The target is vacuolar protein-sorting-associated protein 25 from Naegleria.

Target sequence: MSKSSKAIDFPTFYNLPPFYSLQPVLETREKQSKLWSEVILKYCEHERKFVIVIAEEEGKLFSNSTINRKLNREAIYYFLDDLVAKERGEWLDKKSKESIYIYWKTPMEWADKIQKWVDDSGVSNTVCTFFELLEGETGEGTEFHGMNKDIFKKALKLLEKRGKAEMFQSGDNEGVKFL

Starting binder sequence: GEEEIIKKLDSELFQIFVEIEEKAETLEELRRLLLKLLDIYDKNSDASEEIKKIIKILIKMVRKKMKEALKSR

Folding the sequences together gives this model.
Amino acid sequence: MSKSSKAIDFPTFYNLPPFYSLQPVLETREKQSKLWSEVILKYCEHERKFVIVIAEEEGKLFSNSTINRKLNREAIYYFLDDLVAKERGEWLDKKSKESIYIYWKTPMEWADKIQKWVDDSGVSNTVCTFFELLEGETGEGTEFHGMNKDIFKKALKLLEKRGKAEMFQSGDNEGVKFL
Amino acid sequence: GEEEIIKKLDSELFQIFVEIEEKAETLEELRRLLLKLLDIYDKNSDASEEIKKIIKILIKMVRKKMKEALKSR
Repeated sequence: MSKSSKAIDFPTFYNLPPFYSLQPVLETREKQSKLWSEVILKYCEHERKFVIVIAEEEGKLFSNSTINRKLNREAIYYFLDDLVAKERGEWLDKKSKESIYIYWKTPMEWADKIQKWVDDSGVSNTVCTFFELLEGETGEGTEFHGMNKDIFKKALKLLEKRGKAEMFQSGDNEGVKFL
Repeated sequence: GEEEIIKKLDSELFQIFVEIEEKAETLEELRRLLLKLLDIYDKNSDASEEIKKIIKILIKMVRKKMKEALKSR
């Protein structure tokens, strides 16, 4: 299932102009950041966006043409750094901070979903390629079909720690044996 | 100047928004916030249209929350 055909239903405060100004009082800013985290996670889930590229989203998520307001870069970094601190975001490159994984579902939650699918579909003791699971018919209809490969591998690593999976690479083929 | 005043009022209005969303629990508290917003609106009748729009949005939010509280049993 791809992203919804309906426009995202942002909360009322998304259209409140002061929401776009980094608040000077720390207590208020912490609450502002909580609300931005909720918006970012909701947006990414709705759009099935696993990675935010800041340059791309400056004019989309972080801008509101209805009220003619947008976040500046300082605010964007503040709110995204806060998501990282909450373990709901992870910079692809901590030095450049150009792109960030957004965990609207965490790798742990994905691991749980994958494990349940393995149990329900009876594929224990079978070998699957990442392509079969993410793009092919084997994973078709699952919540993880079309998932970002890096995040998928993070989820599989958690399954390995549980003794439920064993990742492998044979030439250019990456895959997993579910146990 | 005018930009500084708008920034202070902008921040003050956001603090009121947070109070509406996070702290006000009773109809009495919500009515107090509504009266505060109406007072700010009245005292800033010469303010920019943007400030007035922010205040109107907050008034709508308070009234919506009051209606929801009345419907909750």

Every structure and binding effect described here is a computer prediction, not a measurement.

## Candidate 1: L58R and K64I

Our reading of the binder replacements L58R and K64I is a large predicted loss in affinity. In helix 3, L58 rests on target L16, while K64 only grazes target T12. The model cannot place this variant reliably. A charge against greasy L16 is a plausible cause, though the replacements are not tested separately.

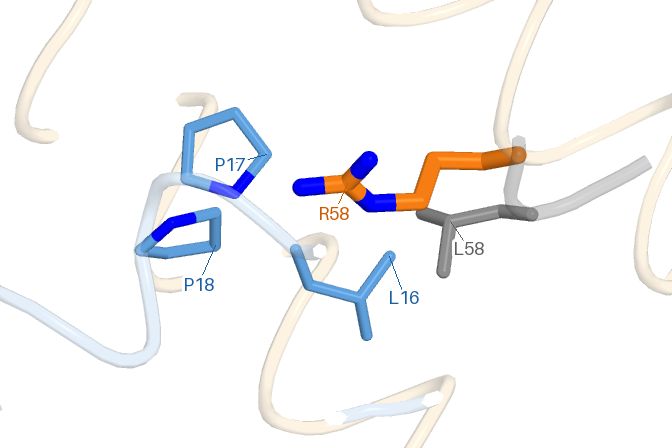
L58R near target L16, P17 and P18, with the old side chain gray, the new one orange and target residues blue. In every panel, a dashed line is a polar contact in that particular model; a bond that most other predictions lack is treated as absent in the text.

## Candidate 2: E22K and E50Q

Together, E22K and E50Q are expected to leave the binder holding less tightly. E22, in helix 1, lies near target K34, and E50, in helix 3, forms a salt bridge with target R69. No dependable pose emerges. Both replacements remove a negative charge near a positive one, so either could be responsible.

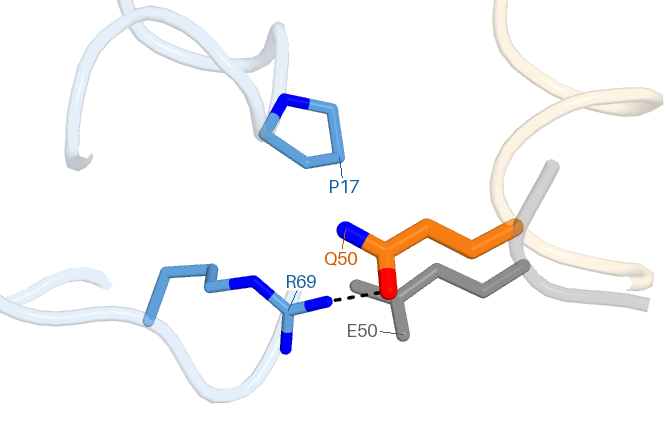
E50Q beside target P17 and R69.

## Candidate 3: F17L

Variant F17L is modelled as a weaker binder than the baseline. F17, in helix 1, sits against target F13, L16 and L35. With leucine, the binding geometry becomes uncertain, suggesting that hydrophobicity alone cannot substitute for the ring's shape.

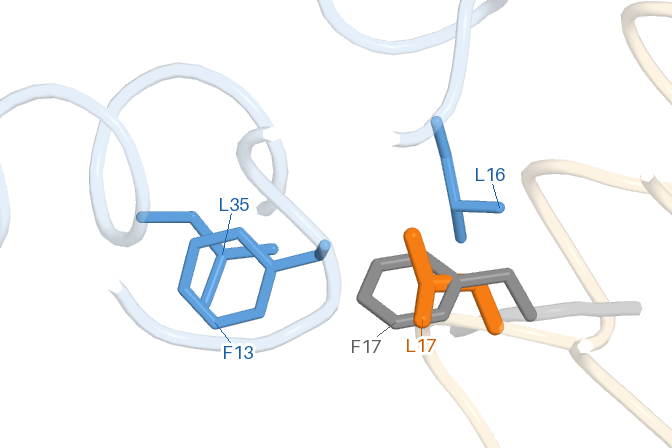
F17L with target F13, L16 and L35.

## Candidate 4: F17R

For F17R, the prediction is a steep drop in affinity. No reliable complex forms in the model. Arginine brings a charge to the same nonpolar patch, where it would probably shed water without finding a partner.

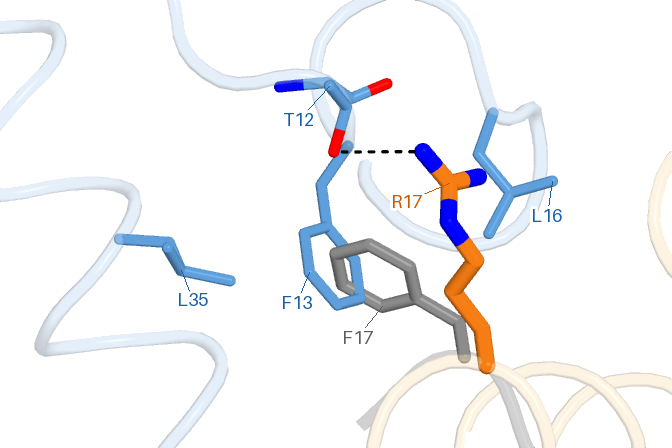
F17R among target T12, F13, L16 and L35.

## Candidate 5: D10I and E50W

D10I with E50W is predicted to loosen binding. D10, in helix 1, touches target P18, and E50 pairs with target R69. The new placement is uncertain. Trading both acids for bulky hydrophobic groups may suit the surroundings of that arginine poorly.

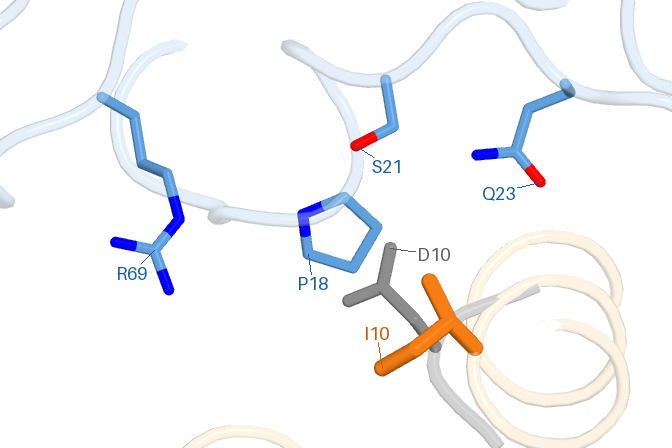
D10I near target P18, S21, Q23 and R69.

## Candidate 6: D10S and E50D

Variant D10S/E50D behaves in the model much like the baseline. S10 only brushes target P18, but D50 preserves the salt bridge to target R69. Elsewhere, E22 gains target K31, while F14 and L58 lose target L16. Keeping the charge at 50 may explain the tolerance. The starting sequence remains the baseline.

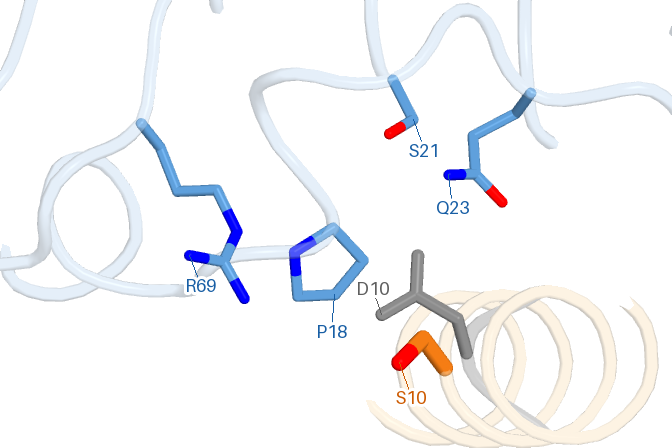
D10S with target P18, S21, Q23 and R69.

## Candidate 7: F14D

The forecast for F14D is a large loss in affinity. F14, in helix 1, nestles among target L16, P18, F19, Q23, T28 and Q32. Aspartate yields no trustworthy pose, probably because a short, charged group is ill suited to filling this partly hydrophobic pocket.

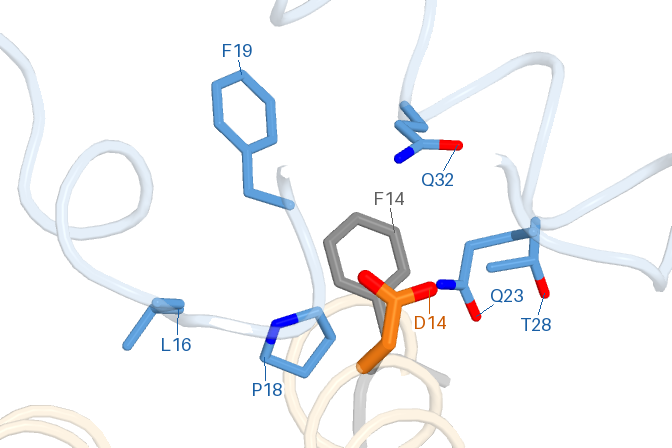
F14D amid target L16, P18, F19, Q23, T28 and Q32.

## Candidate 8: F17W and E22Q

F17W with E22Q is expected to weaken the binder's grip. The model finds no convincing arrangement. Tryptophan may be too large for the space beside target F13, L16 and L35, but neutralizing E22 near target K34 could also contribute.

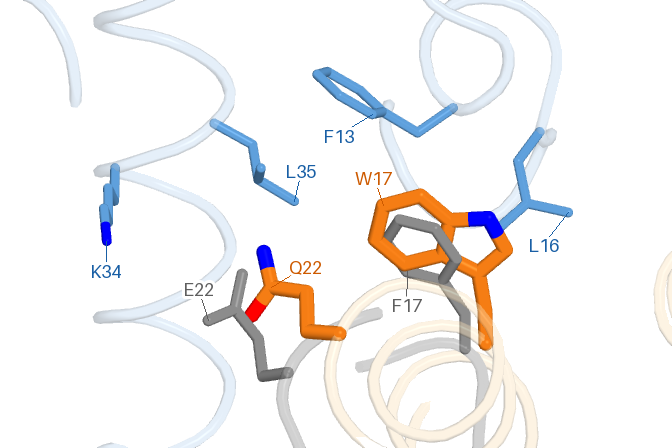
F17W and E22Q near target F13, L16, K34 and L35.

## Candidate 9: D10V and F14S

Variant D10V/F14S comes out as a much poorer binder in the prediction. Both original residues touch target P18, and the new complex is unresolved. Serine would leave the F14 pocket largely empty, which fits the F14D result, although valine's share is unknown.

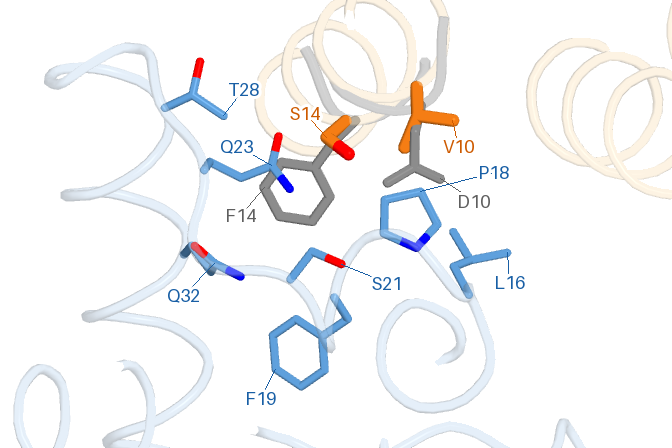
F14S and D10V with target L16, P18, F19, S21, Q23, T28 and Q32.

## Candidate 10: Q15S

For Q15S, we predict no real difference in affinity. Q15, in helix 1, leans on target T28, which the shorter serine scarcely reaches. That contact seems to contribute little, and the baseline keeps glutamine.

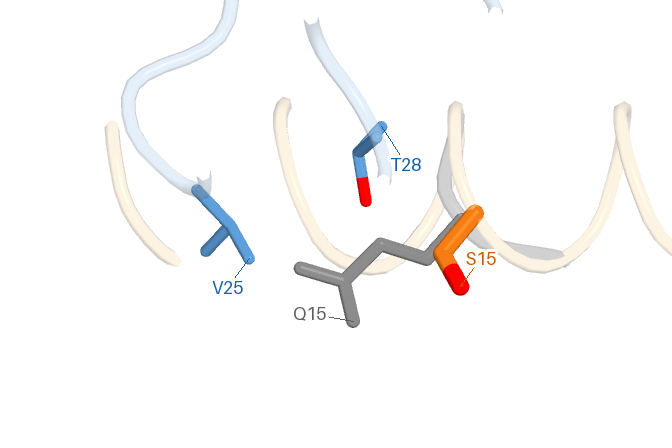
Q15S beside target V25 and T28.

## Candidate 11: D10K and I54V

D10K with I54V is computed to leave binding far weaker. I54, in helix 3, lies against target P17 and P18, and D10 also touches that P18. The variant has no credible pose. Lysine may be repelled by nearby target R69, but we cannot separate this from the valine's effect.

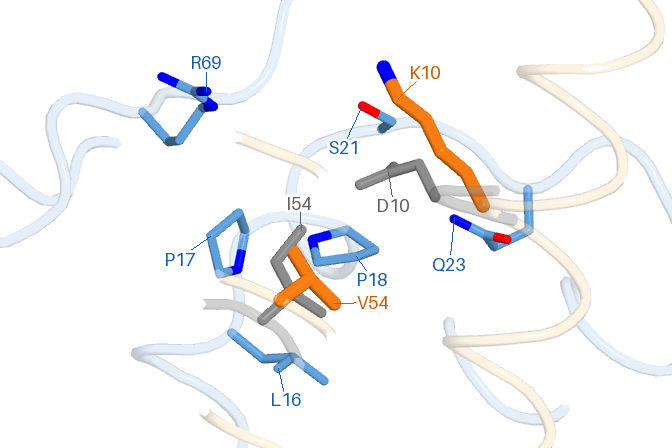
I54V and D10K near target L16, P17, P18, S21, Q23 and R69.

## Candidate 12: I54A

Variant I54A is modelled as an improved binder. Alanine still touches target P17 and P18. D10 gains a hydrogen bond to target S21, V18 reaches target T28 and E22 meets target K31, although F14 loses target L16. A smaller side chain may let the helices settle better against the prolines. I54A enters the baseline.

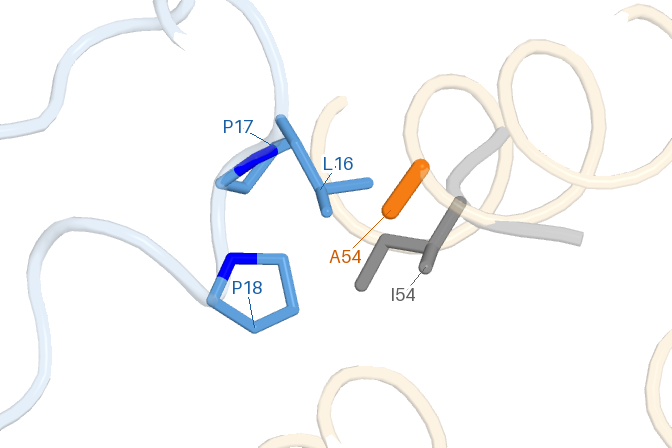
I54A with target L16, P17 and P18.

## Candidate 13: F17L and L30G

Our reading of F17L with L30G is a predicted loss in affinity. L17 keeps target F13 and L16 but misses L35, and helix 1 loses packing on target P24 and T28. Position 30, in helix 2, has no lasting target contact with either residue. Glycine could destabilize that helix, though F17L alone already fares poorly.

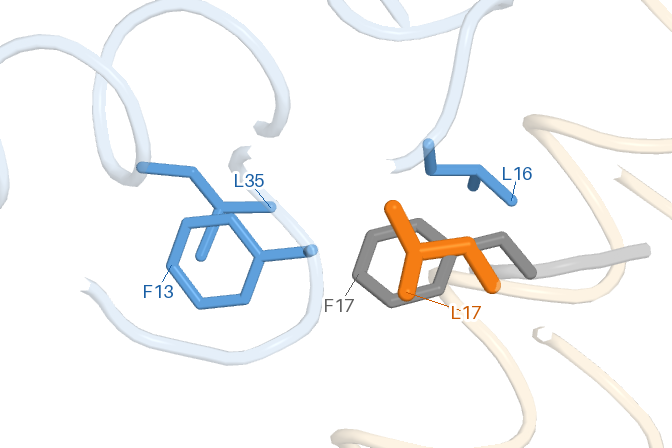
F17L against target F13, L16 and L35.

## Candidate 14: S11Y

S11Y is expected to leave the binder holding more tightly. Both side chains, in helix 1, touch target P24, but an aromatic ring plausibly offers proline a broader surface. D10 adds packing on target S21, E50 reaches target I67, and Q15 trades packing for a hydrogen bond with target T28. V18 loses that T28, and A54 loses target P18. S11Y is carried forward.

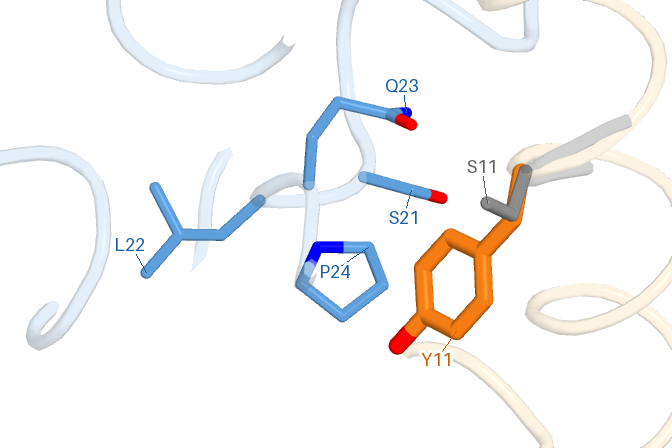
S11Y beside target S21, L22, Q23 and P24.

## Candidate 15: F14M and K53I

Variant F14M/K53I behaves as a stronger binder in the model. M14 retains the ring's contacts with target P18, F19, Q23, T28 and Q32. In helix 3, K53 has no stable partner, whereas I53 meets target P17 and I67. E50 shifts from target I67 to P17 and hydrogen-bonds to target N68, while Q15 returns to packing on target T28. The added hydrophobic contact is an attractive explanation, but neither replacement is isolated. Both join the baseline.

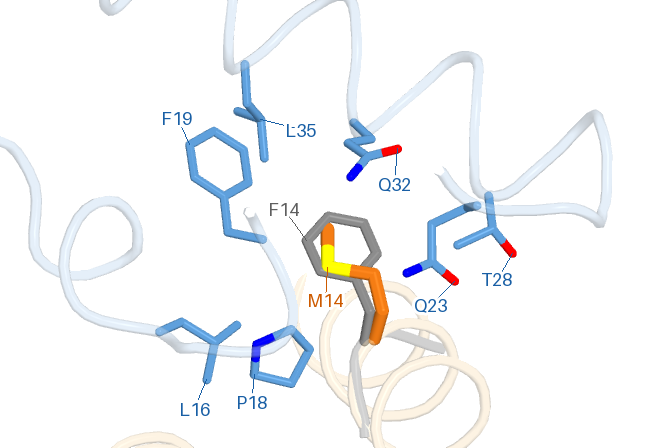
F14M among target L16, P18, F19, Q23, T28, Q32 and L35.

## Candidate 16: F17Q and L58I

For F17Q with L58I, the prediction is reduced affinity. Q17 only skims target F13 and L16 and misses L35, while I58 loses steady contact with target L16. E50 and I53 also slip off target P17, though I51 reaches it. Thinner coverage of the hydrophobic patch probably explains the loss.

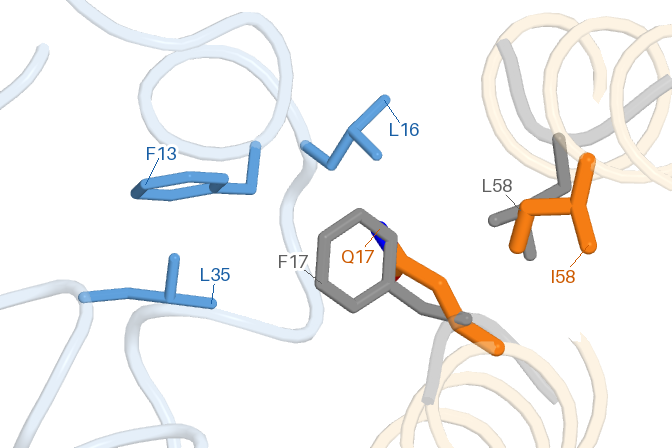
F17Q and L58I with target F13, L16 and L35.

## Candidate 17: D10E

D10E is predicted to leave the binder holding far less tightly. In the current baseline, D10 packs against target P18 and S21, hydrogen-bonds to that serine and forms a salt bridge with target R69. Glutamate keeps all but the S21 packing. However, E50 loses target N68, and I53 loses target I67. The extra methylene may displace helix 3, though the contacts only partly explain so large an effect.

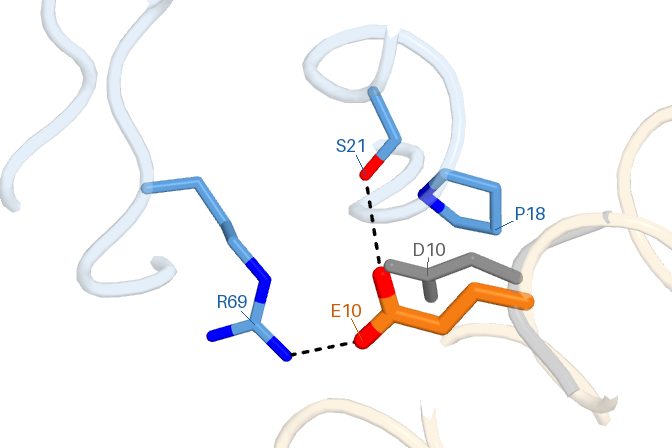
D10E beside target P18, S21 and R69.

## What the predictions favor

The best design is candidate 15, which carries S11Y, F14M, K53I and I54A. It has a confidently modelled interface and is predicted to bind far better than the start.

Final binder sequence: GEEEIIKKLDYELMQIFVEIEEKAETLEELRRLLLKLLDIYDKNSDASEEIKIAIKILIKMVRKKMKEALKSR

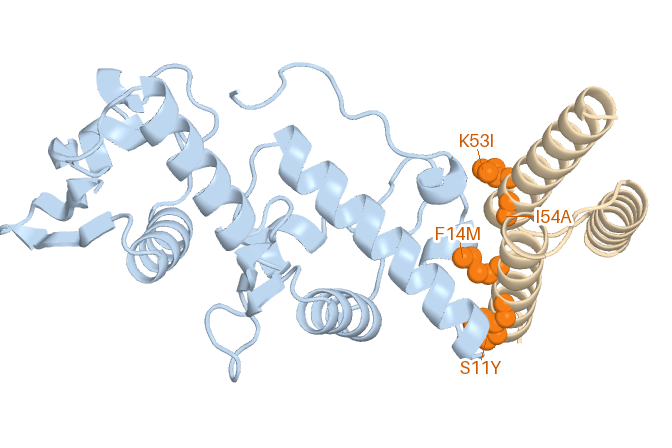
The final complex, with the target pale blue, the binder pale orange and side chains that differ from the start as orange spheres.

The predictions favor a hydrophobic center on binder helix 1: phenylalanine at 17 against target F13, L16 and L35, and methionine or phenylalanine at 14 in the pocket around target P18 and F19. Tyrosine at 11 suits target P24, while position 15 appears more forgiving.

On helix 3, they favor small alanine at 54 against target P17 and P18, and leucine at 58 on target L16. Isoleucine at 53 fits beside target P17 and I67, although it is only tested together with M14.

Around this center, the models favor aspartate at binder position 10 for target S21 and R69, an acid at 50 beside the target loop bearing N68 and R69, and glutamate at 22, which ends up paired with target K31. They argue against charged or small polar residues in the hydrophobic center, losing the phenylalanine at 17, and lengthening the aspartate at 10, even when its charge is preserved.